The target was a bacterial cupin type-2 domain-containing protein.

Target sequence: MTNEAWVMREKDAEVIERPALRLLADGEHTGGLLGANRLSLRPGEPGTKPHYHRKSAEAFYVLDGALRMLVGAETITVERGGYVVIPSGVRHAFAAPPEIAADVLITLAPGVDRFGYFRVLPEILRGNVAPEEVERLHERYDVHFVDAPEWDSPQPAP

Starting minibinder sequence: SKTEKEKEQEKVTKELVDKIRPVLKEGADKGYSEEKIQKKVFEAAKEIAKKYENNPYVSAKEQYEKAAKLFNLYPGGL

Backbone model:
Amino acid sequence: MTNEAWVMREKDAEVIERPALRLLADGEHTGGLLGANRLSLRPGEPGTKPHYHRKSAEAFYVLDGALRMLVGAETITVERGGYVVIPSGVRHAFAAPPEIAADVLITLAPGVDRFGYFRVLPEILRGNVAPEEVERLHERYDVHFVDAPEWDSPQPAP
Amino acid sequence: SKTEKEKEQEKVTKELVDKIRPVLKEGADKGYSEEKIQKKVFEAAKEIAKKYENNPYVSAKEQYEKAAKLFNLYPGGL
């Protein structure tokens, strides 16, 4: 089924407009071995709130600009050419720094059904999906949000 | 079957959700920071709490807690 090389030229990749994603490879394309997507963030644009994945490690390679990240309990900034691997179960978050864009290759190992999540994500972000369905989608797509007081953007104000 | 308290709480929760979802849409469309979205989400909770301030089944504390949970449920990004 999936023992052939998967070749994706960027001009052929499916584009999600917001967040700005180019969909490169999903688990089904690689026999469950890898998934990969390119993410572009405007300066100061949020990437994601603190979360973890149960099934996959997630790797970030900064193609241009810089990426501000929470990794476990530490906040770091990773510049162009930097590489970070987040093991499964480890909480992480990221955003573009306030004055610089981020352009990032994001890889999952093993690969899962991640394209399905990205296709619905714009509607989730816009609040167009009811809360109970958001909960089901996050469980289905293995995205588990957690509190992280160390991450200075997402703290709710009672 | 549900109690009168449960029915009233579900109604108010739906109103809160309906008030918060347009805030999320506006934030996504206009690229608002998470802090700005969070502030607007909590203003929605404040409005609901004031609307139901004389309702014995509805507390302001609960509306702020629900708003915080709703804000955290939506990913704000990837």

All structures and binding outcomes described here were computed, and none was measured in the lab.

## Mutant 1: K25Y/Q38L

The K25Y/Q38L pair was predicted to destabilize the complex. In the parent sequence, Lys25 in helix 1 lay against the target's Arg126, sharing a backbone hydrogen bond despite their like charges. Gln38 in helix 2 only grazed target residues Ser153 to Gln155. The mutant could not be placed reliably on the target, so neither hydrophobic replacement could be singled out.

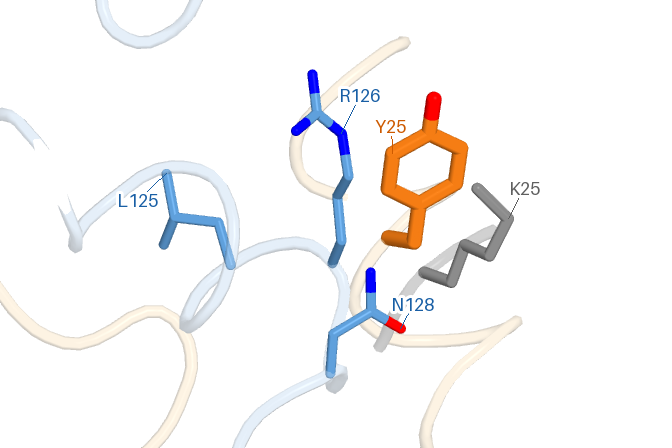
K25Y near the target's Leu125, Arg126 and Asn128, with the old side chain in gray, the new one in orange and target residues in blue. Here and below, any dashes link polar atoms that lie close in one sampled model; the text counts only contacts that most of the models share.

## Mutant 2: D29Q/Y74H

With D29Q/Y74H, the design was expected to be a weaker binder. Asp29 in helix 1 had formed a salt bridge with the target's Arg126. Tyr74 in helix 3 had rested against the target's Ile124, Gly127 and Val134 and hydrogen-bonded to the backbone of Val129. Glutamine lacks the charge and histidine is smaller and more polar than tyrosine, but with no dependable binding mode the cause remained open.

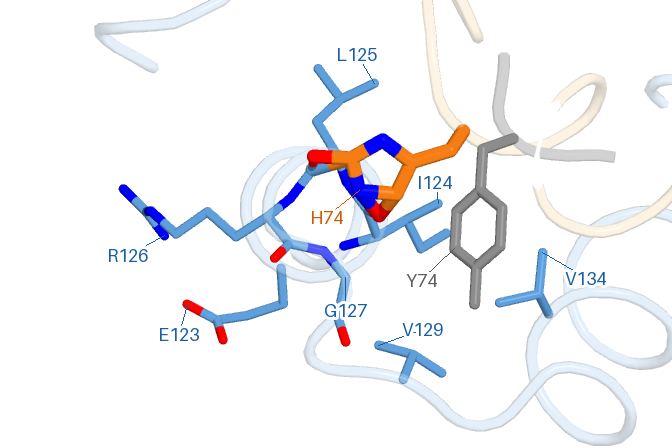
Y74H among the target's Ile124, Gly127, Val129 and Val134.

## Mutant 3: P22K/Q38K

P22K/Q38K was predicted to stabilize the complex greatly. Where Gln38 had only brushed the target, Lys38 formed a salt bridge with its Asp152 and leaned on Gln155. Position 22 made no lasting target contact as either residue, though removing a proline may have steadied helix 1. Elsewhere, the binder's Arg21 gained contact with the target's Ala130, and its Pro75 with Leu121. Either replacement could have contributed, and both entered the parent sequence.

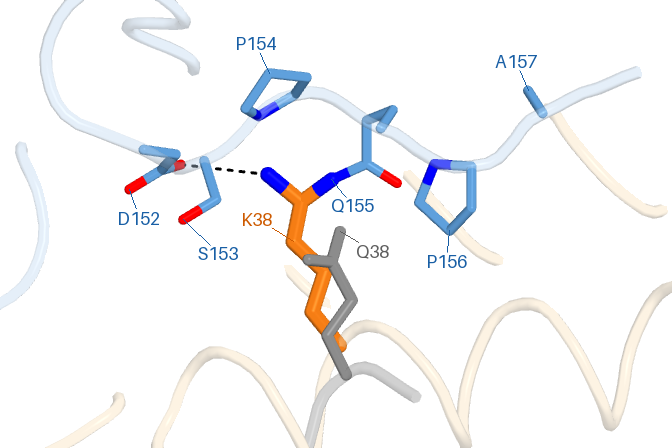
Q38K beside the target stretch from Asp152 to Ala157.

## Mutant 4: Y64H

Y64H left predicted stability essentially unchanged. Tyr64 in helix 3 had touched Pro158, the target's last residue, while histidine held no consistent contact. That peripheral interaction apparently mattered little, and the parent sequence was kept.

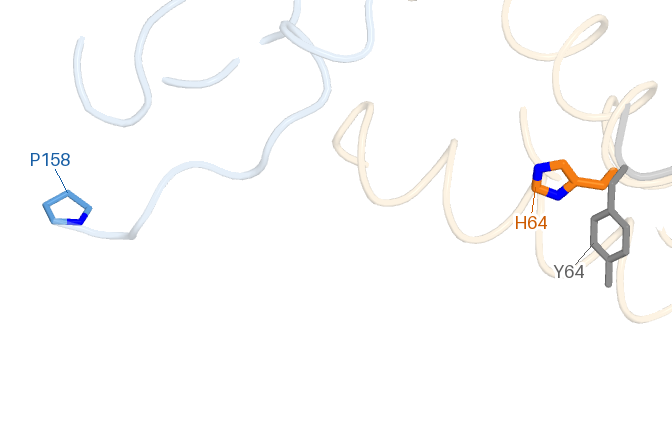
Y64H near the target's Pro158.

## Mutant 5: R21K

The R21K mutant was expected to bind more weakly. Arg21 in helix 1 had hydrogen-bonded to the backbone of the target's Gly127 and touched Ala130. Lysine merely rested against Gly127. Since both residues are positive, arginine's longer reach and hydrogen-bonding guanidinium group probably made the difference.

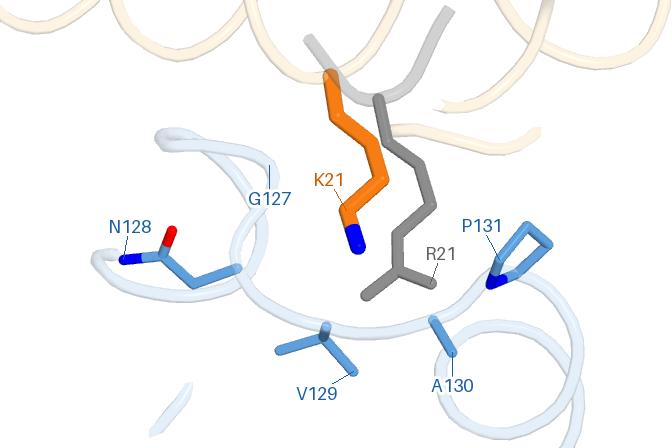
R21K beside the target loop from Gly127 to Ala130, and Pro131.

## Mutant 6: K25I/L73F

A large predicted destabilization followed K25I/L73F. Lys25 had bordered the target's Arg126, and Leu73 in helix 3 had nestled against the target's Pro131, Val134 and Glu135. Phenylalanine may have been too bulky for that spot, but the mutant had no trustworthy placement in which to check.

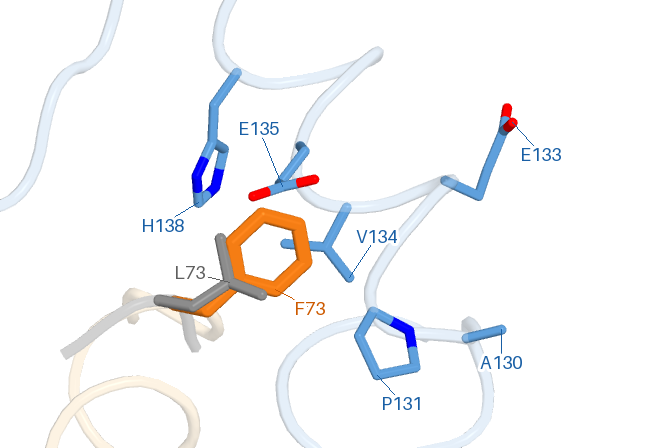
L73F, with the mutant laid onto the earlier design's pose, near the target's Pro131, Val134, Glu135 and His138.

## Mutant 7: K25R/L73F

K25R/L73F was expected to be a much weaker binder, again without a reliable binding mode. Arginine preserved the positive charge that Lys25 had held near the target's Arg126, yet the outcome matched that with isoleucine. This cast suspicion on the shared Phe73, although position 25 might simply have tolerated neither replacement.

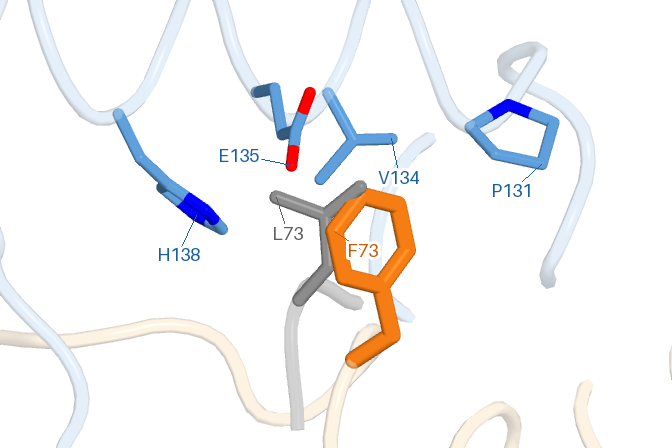
L73F facing the target's Pro131, Val134, Glu135 and His138.

## Mutant 8: E35H/Y74F

Together, E35H and Y74F were predicted to destabilize the complex. Phe74 kept the tyrosine's contacts with the target's Ile124, Pro131 and Val134, but without a hydroxyl it lost the hydrogen bond to the Val129 backbone. In helix 2, Glu35 had lain against the target's Ser153, whereas His35 only skimmed Gln155. Either loss could explain the result.

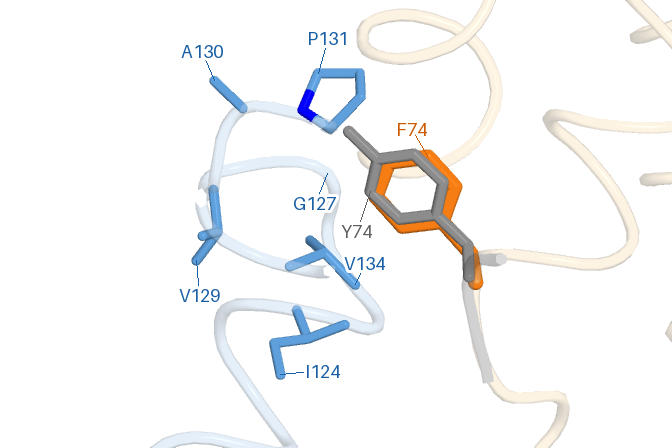
Y74F among the target's Ile124, Val129, Pro131 and Val134.

## Mutant 9: A28I/E35K

Weaker binding was expected for A28I/E35K. Ala28 in helix 1 had touched the target's Arg126, and the larger isoleucine also reached Leu125. Lys35 gave up the contact with the target's Ser153 and made only glancing contact with Asp152. The binder's terminal Leu78 also traded the target's Phe94 for Leu121. Added hydrophobic contact thus brought no net benefit alongside the charge reversal.

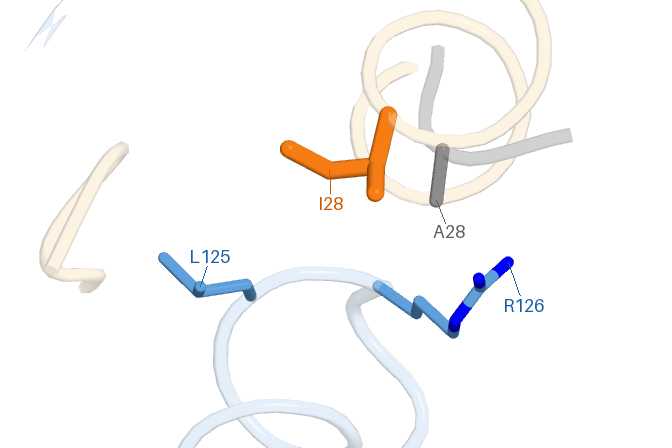
A28I next to the target's Leu125 and Arg126.

## Mutant 10: D29H

D29H was predicted to leave the complex about as stable as before. The salt bridge from Asp29 to the target's Arg126 vanished, and histidine found no steady partner, while the binder's Lys38 gained a hydrogen bond to the backbone of the target's Ser153. The bridge therefore seemed dispensable, which made Y74H the likelier problem in mutant 2. The parent sequence stayed as it was.

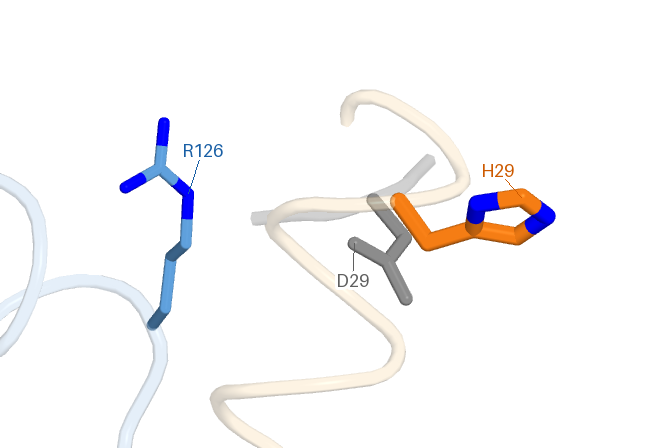
D29H near the target's Arg126.

## Mutant 11: L24I/G76S

Expected binding hardly moved with L24I/G76S, and the pair was not retained. Ile24 in helix 1 met the target's Gly127 just as leucine had. In the binder's terminal loop, Ser76 added a faint touch of the target's Pro46 to glycine's faint contacts with Lys49 and Leu125. The binder's Lys25 lost its backbone hydrogen bond to Arg126, and its Pro75 slipped away from Leu121, at no evident net cost.

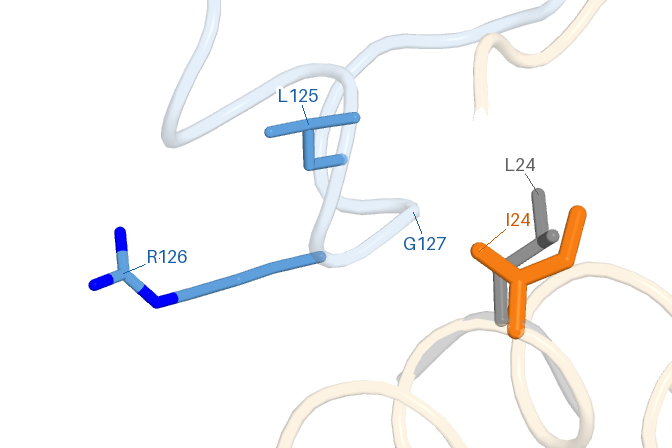
L24I beside the target's Leu125, Arg126 and Gly127.

## Mutant 12: D29E/E35D

D29E/E35D was predicted to stabilize the complex. The shorter Asp35 hydrogen-bonded to the target's Ser153, which glutamate had only touched. Glu29 did not maintain the salt bridge to the target's Arg126, and the binder's Arg21 gained side-by-side contact with Gly127. The new hydrogen bond was a plausible source of the gain, though it was not tested alone. This mutant became the parent sequence.

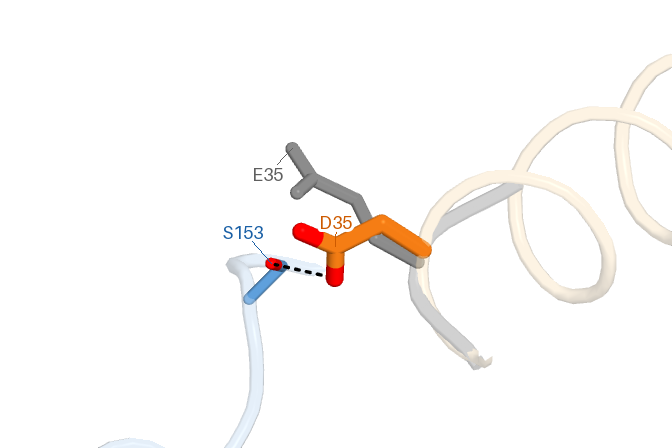
E35D next to the target's Ser153.

## Mutant 13: L73N

L73N gave what was expected to be a weaker binder. Asparagine hydrogen-bonded to the target's His138 but surrendered leucine's contacts with Pro131, Val134 and Glu135. The binder's Tyr74 also lost touch with Pro131, and its Arg21 lay less closely against Gly127. Polar bonds apparently could not make up for a well-fitted nonpolar side chain.

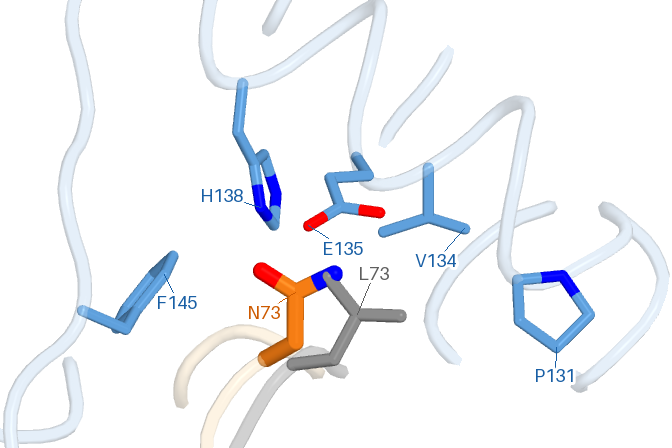
L73N near the target's Pro131, Val134, Glu135 and His138.

## Mutant 14: G76Y

The single replacement G76Y was predicted to destabilize the complex. Glycine had only skirted the target's Lys49 and Leu125, whereas tyrosine settled against Pro46, and the binder's Leu78 picked up Thr48. These added contacts did not explain the decline. Since serine had been tolerated, the loop may have needed a small residue here.

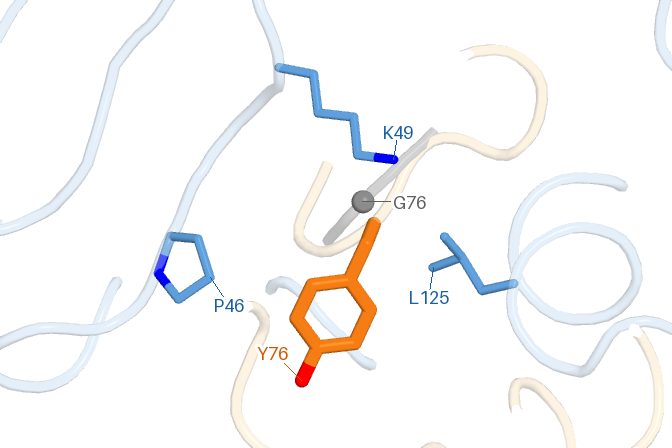
G76Y near the target's Pro46, Lys49 and Leu125.

## Mutant 15: P75M

The P75M mutant was expected to be a stronger binder. Pro75 in the terminal loop had touched the target's Leu121, Ile124, Leu125, His138 and Phe145, and methionine kept only Leu125. However, the backbone hydrogen bonds to the target's Lys49 from the binder's Phe71 and Tyr74 gave way to one from Gly76. The binder's Gly77 also bonded to the target's Tyr117, and its Tyr74 regained contact with Gly127. Removing proline's rigid ring probably let the loop settle more favorably, and Met75 joined the parent sequence.

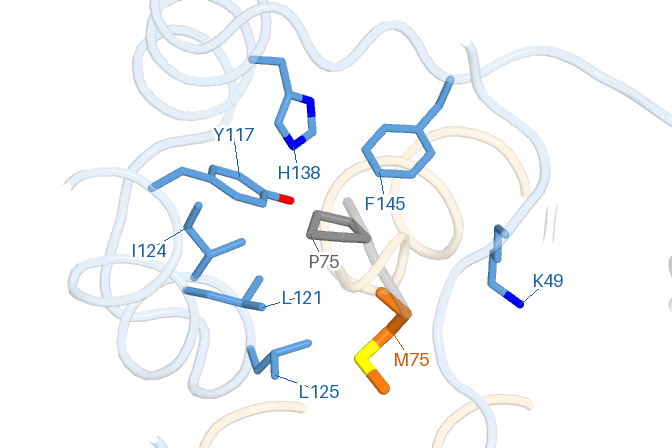
P75M among the target's Lys49, Tyr117, Leu121, Ile124, Leu125, His138 and Phe145.

## Mutant 16: K38V/L73S

K38V/L73S was predicted to make the complex less stable. Lys38 by now only grazed the target's Ser153 and Pro154, and valine sat against Pro154. Ser73 touched the target's Phe145 but abandoned leucine's contacts with Pro131, Val134 and Glu135. That loss echoed L73N and was a likely cause, though a role for Val38 could not be excluded.

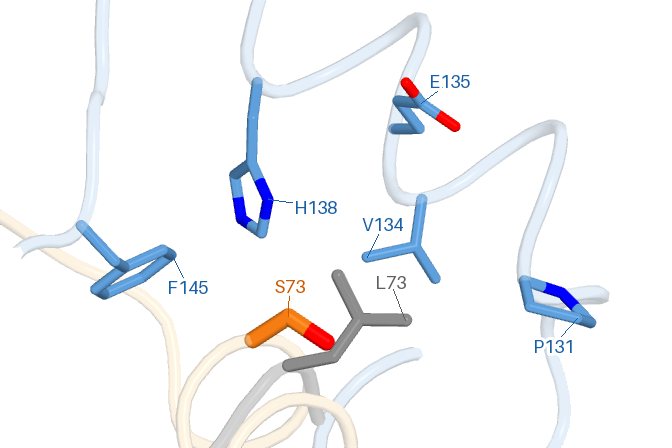
L73S near the target's Pro131, Val134, Glu135, His138 and Phe145.

## The final design

The best design was mutant 15, carrying P22K/D29E/E35D/Q38K/P75M. It was expected to be a far stronger binder than the starting sequence, and its interface was modelled with confidence.

Final sequence: SKTEKEKEQEKVTKELVDKIRKVLKEGAEKGYSEDKIKKKVFEAAKEIAKKYENNPYVSAKEQYEKAAKLFNLYMGGL

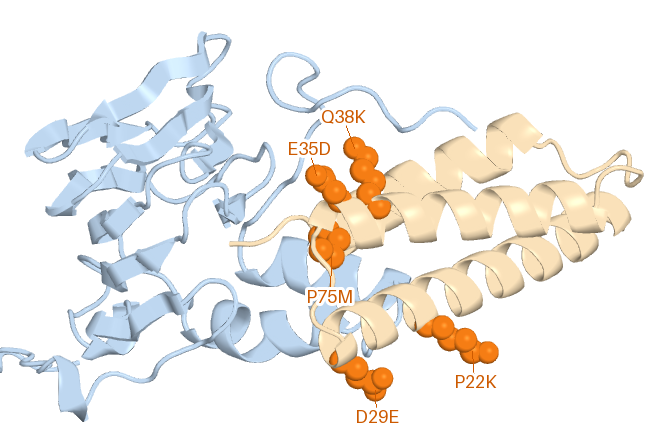
The whole final complex, with the target in pale blue, the binder in pale orange and the side chains that differ from the start as orange spheres.

The predictions favored a binder that gripped the target from Ile124 to Glu135. That meant a medium-sized nonpolar Leu73 against Pro131 and Val134, and probably Tyr74, whose ring and hydroxyl both found partners. Helix 1 did better with Arg21 than with lysine for bonding to the Gly127 backbone, while the salt bridge from position 29 was optional.

In the terminal loop, the predictions favored methionine over proline at 75 and a small residue at 76, with backbone bonds to the target's Lys49 and Tyr117. The binder's Leu78, never replaced, sat in a hydrophobic pocket that included the target's Leu21, Leu39, Phe94, Phe118 and Leu121. Asp35 and Lys38 appeared to suit the target's tail around Ser153, though each arrived with a second replacement.

The predictions argued against polar residues at 73, a bulky ring at 76 and, less certainly, phenylalanine at 73 or any replacement of Tyr74.